# Fitting a nanobody to 7,8-dihydroneopterin aldolase

An exposed β-sheet poses an awkward chemical problem. Charged and nonpolar side chains lie side by side, so a binder must cover the greasy surfaces without stranding polar groups away from water. Here the surface belongs to 7,8-dihydroneopterin aldolase from Actinomycetota, an enzyme of folate biosynthesis, and the binder is a nanobody (VHH).

Target sequence: MMQGSDLIEVRGLKLRGRIGVTADERSQDQPLVISIAARLDTRAASTTDDLTATLDYEEVVRQISKIVSSEAYSLIETLADRIARTILEHAYVEDVWVRVAKPEAPLAEEVEEVAVEITRSREDLGPPR

Starting nanobody: QVQLQESGGGLVQAGGSLRLSCAVSGITGRVRAAYWYRQAPGKQRELVAIIYSIGFTFYADSAKGRFTISRDNTKNTVYLQMDNLKPEDTAVYYCNADYRGRDYWGQGTQVTVSS

Modelled complex:
Amino acid sequence: MMQGSDLIEVRGLKLRGRIGVTADERSQDQPLVISIAARLDTRAASTTDDLTATLDYEEVVRQISKIVSSEAYSLIETLADRIARTILEHAYVEDVWVRVAKPEAPLAEEVEEVAVEITRSREDLGPPR
Amino acid sequence: QVQLQESGGGLVQAGGSLRLSCAVSGITGRVRAAYWYRQAPGKQRELVAIIYSIGFTFYADSAKGRFTISRDNTKNTVYLQMDNLKPEDTAVYYCNADYRGRDYWGQGTQVTVSS
């Protein structure tokens, strides 16, 4: 059971996915490193003793893995946004931080990785249009 | 070599303030996240606060409203401003950082709050 603040954190989930602006990049898997932190409001969950009202990290990892494996993406920003939106679908998630990194980015300069970080809140998503 | 060095601990009376610093050296760029933990004698280490690289923050319930985590990216230094200190805040405070998927820890700095 959670003690203190309500946070689900996944540090450095290593996956492989198809991502890049060119078709060649999207045709092959490349390494991705994904981190998230999701803030929960568990006060509502504690009043119902409802296990489905809590988010466990194994479910989060499975959801991220499915998002990465099910599609090819042009931009890592799009992947990060998709991950954030999926995590926010859980009723008790208030906001989320997502980082997606490409440790083997094909750049002219010598870099260790290229990464995008975003934050999203339930208010950022709004109701479906 | 990645190193974390805490400073700023000490003895303070209840109601007082301290600012802890965690200097991160031996890296290029920024840590993915930085954490403050604390451990009182005979107790388990507990999370106090987190700051992620773009400024997303998280606080344990015991810290909310009294403590503020921040960082100075130009110095690769993470801070914990602790206000309205209470005797139960007495502990060794540890800095922890996630750099490129690896955890690094400082040696800790003692904070003692007298009544």

All structures and binding changes described here are computational predictions, not observations. Numbering is sequential along each chain and follows no antibody scheme. Each variant is built on and compared with the reference, the best design so far. The first reference is the starting nanobody, which has no reliable pose on the target.

## F56S

Problem: What happens when serine replaces Phe56 in the binder's CDR2 loop?

Solution: F56S gives a predicted loss. A small hydroxyl-bearing side chain replaces an aromatic one, but neither design is placed reliably, so contacts cannot explain the result.

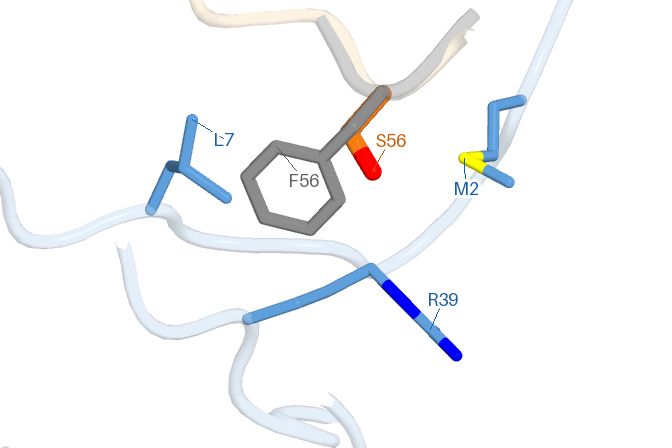
F56S, with the old binder laid onto the new pose, shows the old side chain in gray, the new in orange, and target Met2, Leu7 and Arg39 in blue. Only one of the repeated predictions is pictured each time, with dashes for its possible hydrogen bonds; the discussion ignores those that don't recur across predictions.

## Y52N

Problem: How does asparagine compare with Tyr52 in CDR2?

Solution: Y52N is a poorer predicted binder. Asparagine can still form hydrogen bonds but lacks the ring and its reach. With both poses uncertain, no particular contact can be blamed.

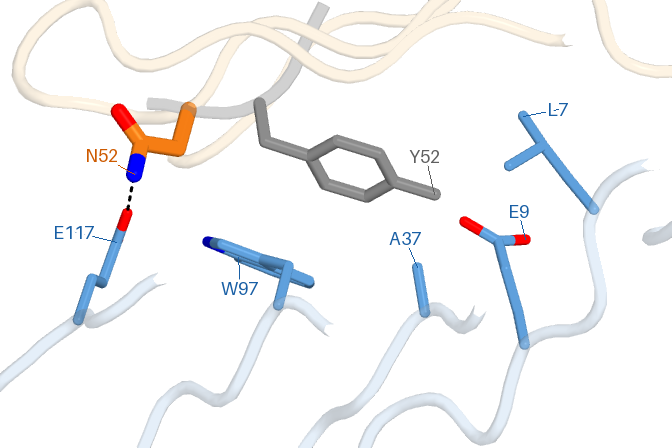
Y52N is shown with target Leu7, Glu9, Ala37, Trp97 and Glu117.

## Y35L

Problem: What follows from changing Tyr35 in CDR1 to leucine?

Solution: The predicted effect of Y35L is negative. Both ring and hydroxyl disappear, though there is no dependable pose to show what either touches.

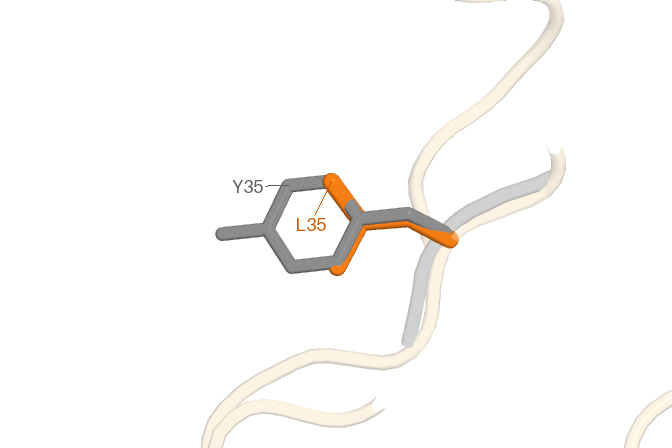
Y35L is shown with the old binder laid onto the new pose and no target residue near enough to draw.

## I50N

Problem: What does asparagine do in place of Ile50 in CDR2?

Solution: I50N brings a predicted loss. A hydrophobic side chain becomes polar, but neither design docks convincingly and the cause remains open.

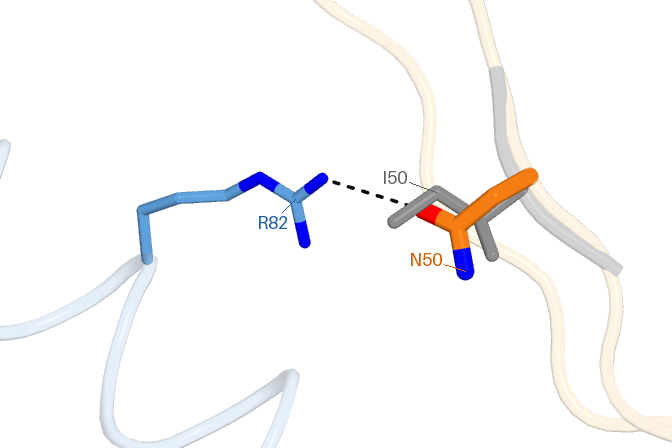
I50N appears with target Arg82, the old binder laid onto the new pose.

## F56L

Problem: How does leucine fare in place of the binder's Phe56?

Solution: F56L is a poorer predicted binder. The poses are again too uncertain to interpret, though the result suggests that hydrophobicity alone is insufficient here. The starting nanobody remains the reference.

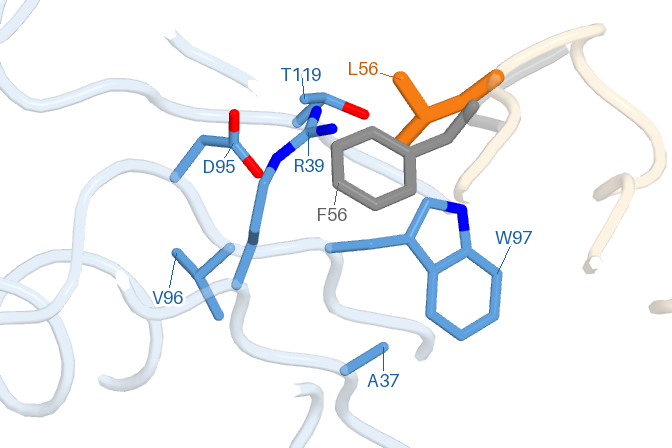
F56L is shown with target Ala37, Arg39, Asp95, Val96, Trp97 and Thr119.

## D98Y

Problem: What happens when Asp98 in CDR3 becomes tyrosine?

Solution: D98Y gives a predicted gain. The nanobody now adopts a credible pose, with its Tyr98 lying against target Arg11. A ring offers arginine a broad surface, which may explain the benefit, although the aspartate's earlier contacts are unknown. This variant becomes the reference.

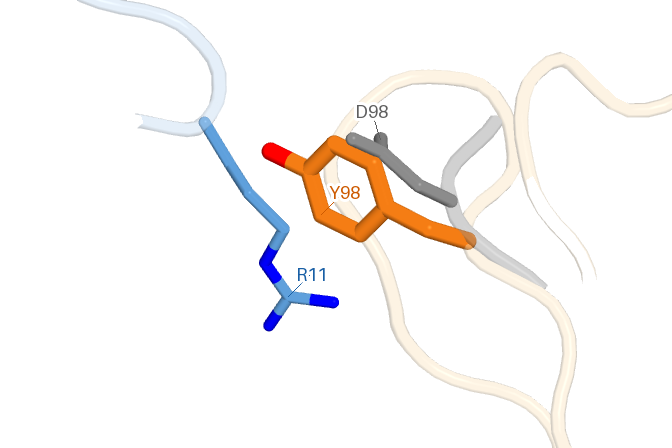
D98Y is shown beside target Arg11.

## F56Y

Problem: What is the effect of adding a hydroxyl to the binder's Phe56?

Solution: F56Y leaves predicted binding about unchanged. Phe56 rests against target Ala37, Arg39, Asp95, Val96, Trp97 and Thr119. Tyrosine adds a hydrogen bond to Asp95 but gives up the packing with Ala37 and Arg39, plausibly an even trade. The reference keeps phenylalanine.

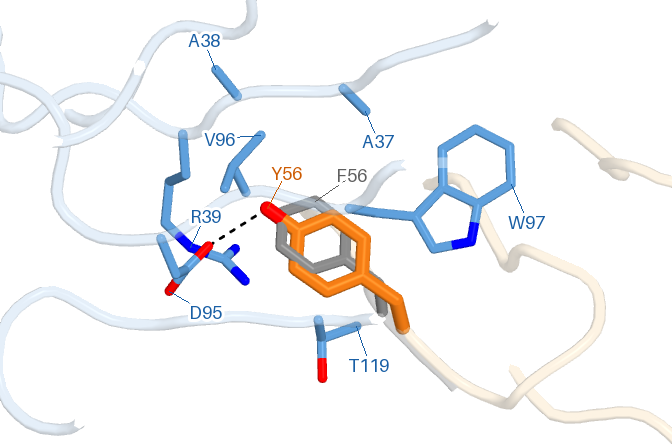
F56Y appears among target Ala37, Ala38, Arg39, Asp95, Val96, Trp97 and Thr119.

## F56A

Problem: How does alanine compare with the binder's Phe56?

Solution: F56A causes a large predicted loss, and the pose becomes unreliable. A methyl group presumably cannot span the target patch around Ala37, Val96 and Trp97 that the ring covers.

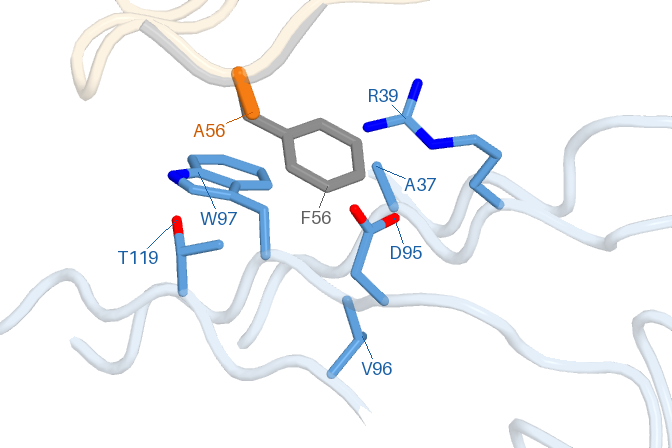
F56A, laid onto the earlier design's pose, is shown with target Ala37, Arg39, Asp95, Val96, Trp97 and Thr119.

## Y52R

Problem: What happens when arginine replaces the binder's Tyr52?

Solution: Y52R is a much poorer predicted binder. Tyr52 hydrogen-bonds to target Glu9 and packs against target Ala37 and Trp97. Arginine could in principle pair with the glutamate, yet no trustworthy pose emerges, suggesting that opposite charge cannot replace the ring's fit.

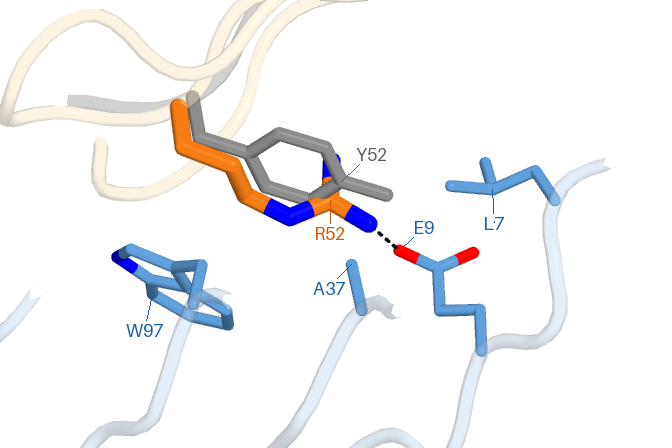
Y52R is shown with target Leu7, Glu9, Ala37 and Trp97.

## F58I

Problem: What does isoleucine do in place of Phe58 in CDR2?

Solution: The predicted effect of F58I is strongly negative. Phe58 lies against target Asp6 and Leu7, whereas the variant cannot be placed reliably. Isoleucine is also nonpolar, but its shorter, branched shape may fail to cover that surface.

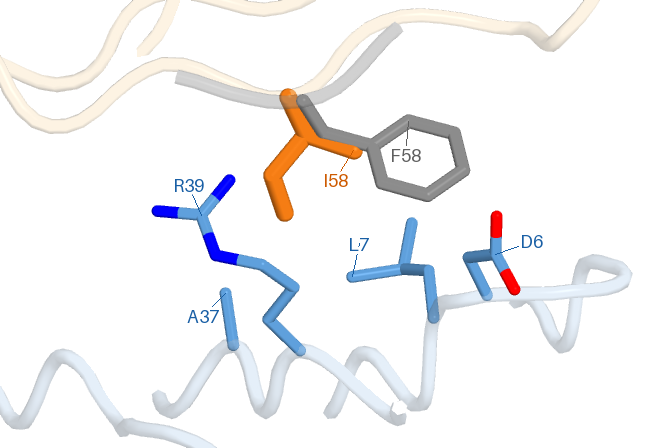
F58I appears with target Asp6, Leu7, Ala37 and Arg39.

## F56V

Problem: How does valine fare in place of the binder's Phe56?

Solution: F56V produces a large predicted loss. The ring's broad contact around target Val96 and Trp97 gives way to an uncertain pose. Since serine, leucine and alanine also lose ground while tyrosine holds level, this position appears to need an aromatic ring.

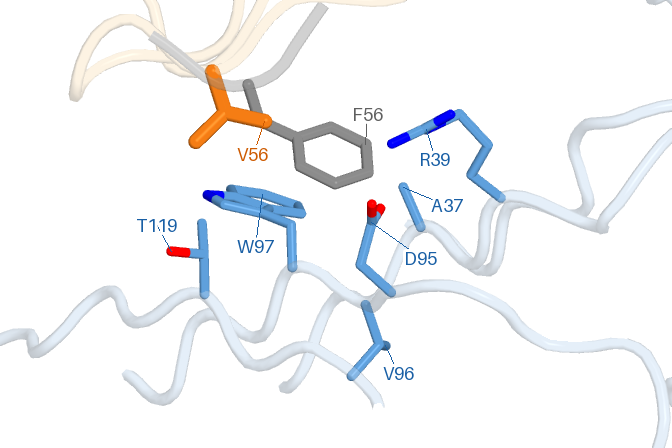
F56V is shown with target Ala37, Arg39, Asp95, Val96, Trp97 and Thr119.

## Y52L

Problem: What follows from changing the binder's Tyr52 to leucine?

Solution: Y52L is a far poorer predicted binder, with no dependable pose. Leucine cannot supply the hydrogen bond to target Glu9 and probably fits target Ala37 and Trp97 less well than a flat ring.

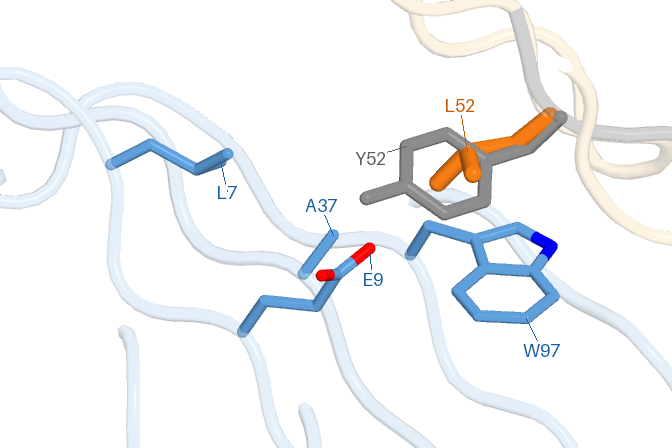
Y52L, laid onto the earlier design's pose, appears with target Leu7, Glu9, Ala37 and Trp97.

## Y35H

Problem: How does histidine compare with the binder's Tyr35?

Solution: Y35H has a strongly negative predicted effect. Tyr35 hydrogen-bonds to target Glu9 and Arg11 and also packs against Glu9, while the variant no longer docks convincingly. Histidine is aromatic and polar but may be too short to reach the same partners.

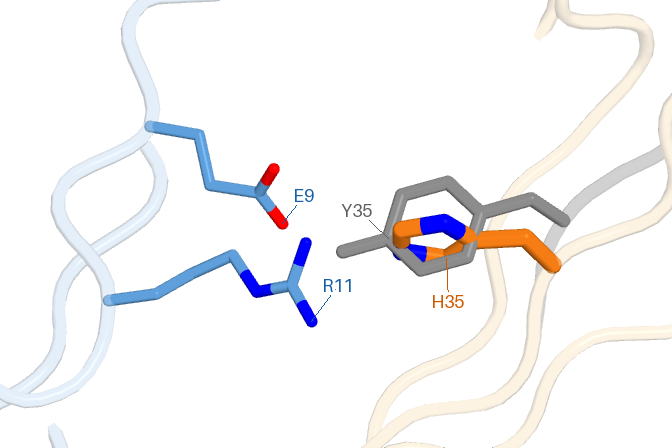
Y35H is shown beside target Glu9 and Arg11.

## Y52Q

Problem: What does glutamine do in place of the binder's Tyr52?

Solution: Y52Q brings a large predicted loss and an unreliable pose. An amide could bond to target Glu9 but offers no ring to target Ala37 and Trp97. Taken together, the substitutions here suggest that tyrosine's combination of shape and hydroxyl matters.

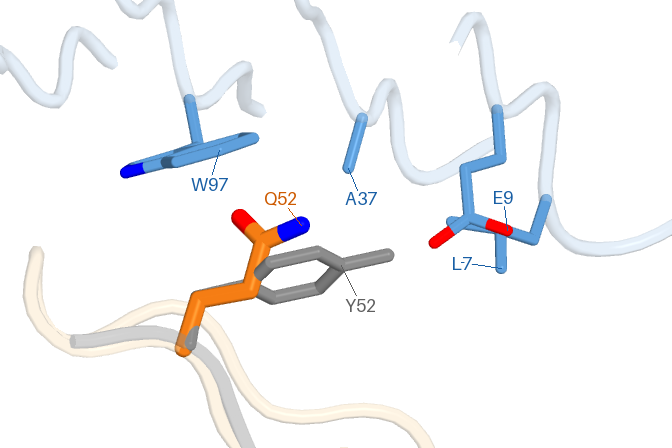
Y52Q, laid onto the earlier design's pose, is shown with target Leu7, Glu9, Ala37 and Trp97.

## I54L

Problem: What happens when Ile54 in CDR2 becomes its isomer, leucine?

Solution: I54L is a better predicted binder. Isoleucine touches target Trp97, Glu117 and Ile118, and leucine keeps the latter two while exchanging Trp97 for Thr119. The binder's neighboring Ser53 also gains a hydrogen bond to target Trp97. Moving the branch away from the backbone may let the loop settle more favorably. I54L joins D98Y in the reference.

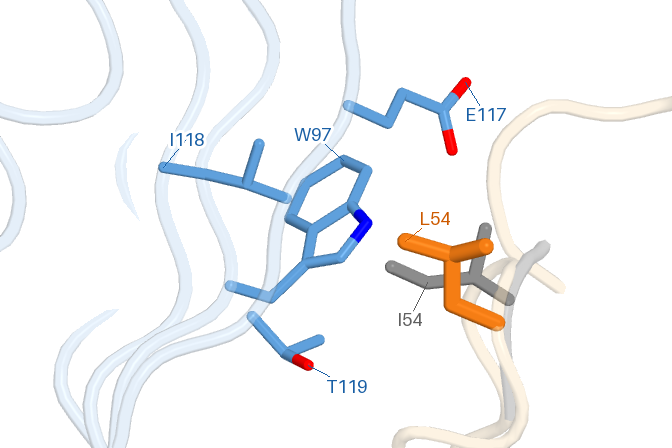
I54L appears with target Trp97, Glu117, Ile118 and Thr119.

## S53T

Problem: How does threonine compare with Ser53 in CDR2?

Solution: The predicted effect of S53T is roughly neutral. Both residues hydrogen-bond to target Trp97 and Glu117. Threonine adds packing against Glu117 without evident benefit, so the shared hydroxyl is probably what counts. The reference keeps serine.

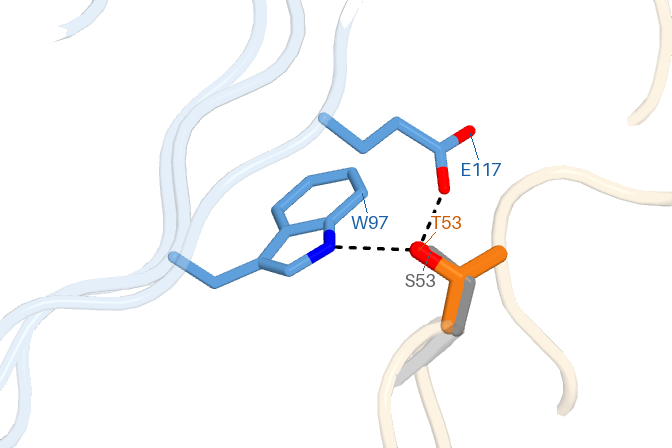
S53T is shown with target Trp97 and Glu117.

## L54A

Problem: What follows from changing the binder's Leu54 to alanine?

Solution: L54A gives a predicted loss. Leucine packs against target Glu117, Ile118 and Thr119, whereas alanine only grazes Glu117. The hydrogen bond from binder Ser53 to target Trp97 also disappears, suggesting that leucine supports its neighbor's geometry. Leu54 stays.

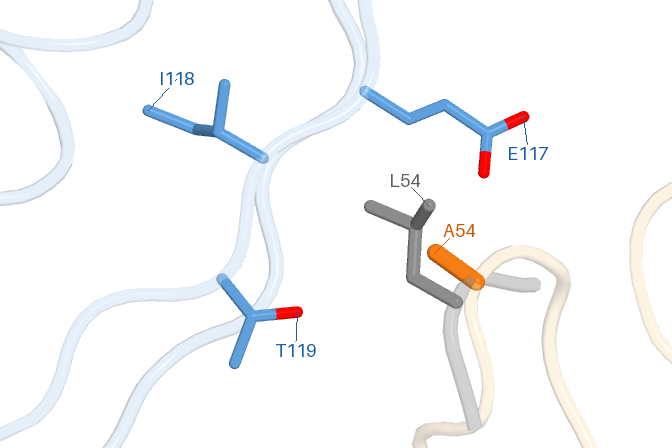
L54A appears with target Glu117, Ile118 and Thr119.

## R32T

Problem: What does threonine do in place of Arg32 in CDR1?

Solution: The predicted effect of R32T is positive. Arg32 packs against target Trp97 and Arg99 and forms a salt bridge with target Glu113, but its charge sits close to that of Arg99. Threonine keeps only the Trp97 contact. Relief from repulsion plausibly outweighs the lost salt bridge, and the substitution is carried forward.

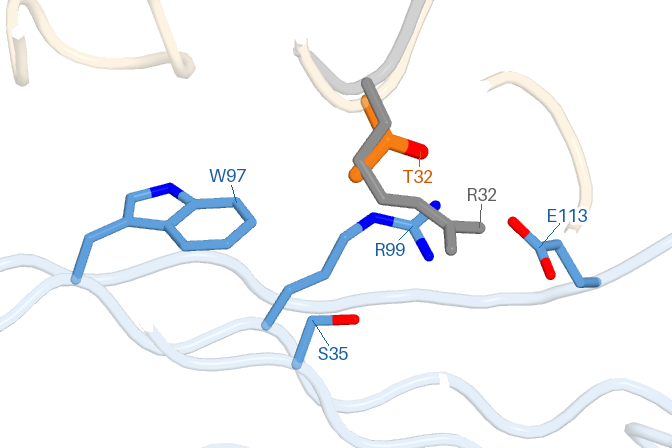
R32T is shown with target Ser35, Trp97, Arg99 and Glu113.

## R32T, I54L and D98Y together

The best design overall carries these three substitutions. It shows a large predicted gain over the starting nanobody, with moderate confidence in the modelled interface.

Final nanobody: QVQLQESGGGLVQAGGSLRLSCAVSGITGRVTAAYWYRQAPGKQRELVAIIYSLGFTFYADSAKGRFTISRDNTKNTVYLQMDNLKPEDTAVYYCNAYYRGRDYWGQGTQVTVSS

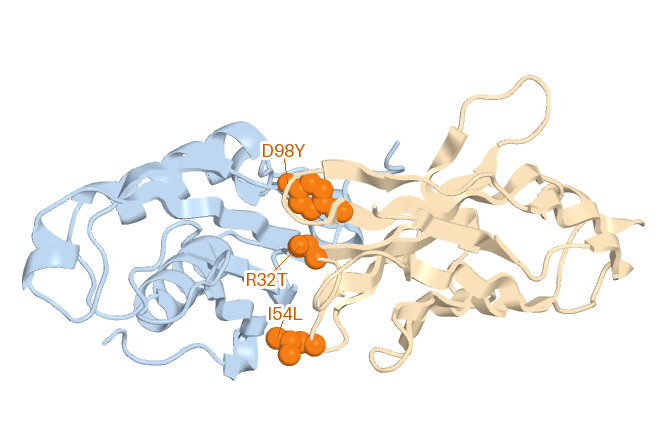
The whole final complex shows the target in pale blue and the binder in pale orange, with the side chains changed by R32T, I54L and D98Y as orange spheres.

## What this target wants from a binder

The predictions favor aromatic side chains across the target's strands and adjoining loops. Binder position 56 suits phenylalanine or tyrosine over the patch around target Val96 and Trp97, while binder Phe58 covers target Asp6 and Leu7. Tyrosines at binder positions 35 and 52 combine packing with hydrogen bonds to target Glu9, and another at 98 meets target Arg11.

Around these rings, the predictions favor a small hydroxyl side chain at binder position 53, leucine at 54 and uncharged threonine at 32. Modelled salt bridges join binder Lys64, Arg100 and Asp103 to target Asp6, Glu112 and Arg11, respectively, though no variant tests their value.

The changes to avoid, by these predictions, are removing the rings at binder positions 52, 56 and 58, swapping Tyr35 for leucine or histidine, trimming Leu54 to alanine, and placing a positive charge beside target Arg99.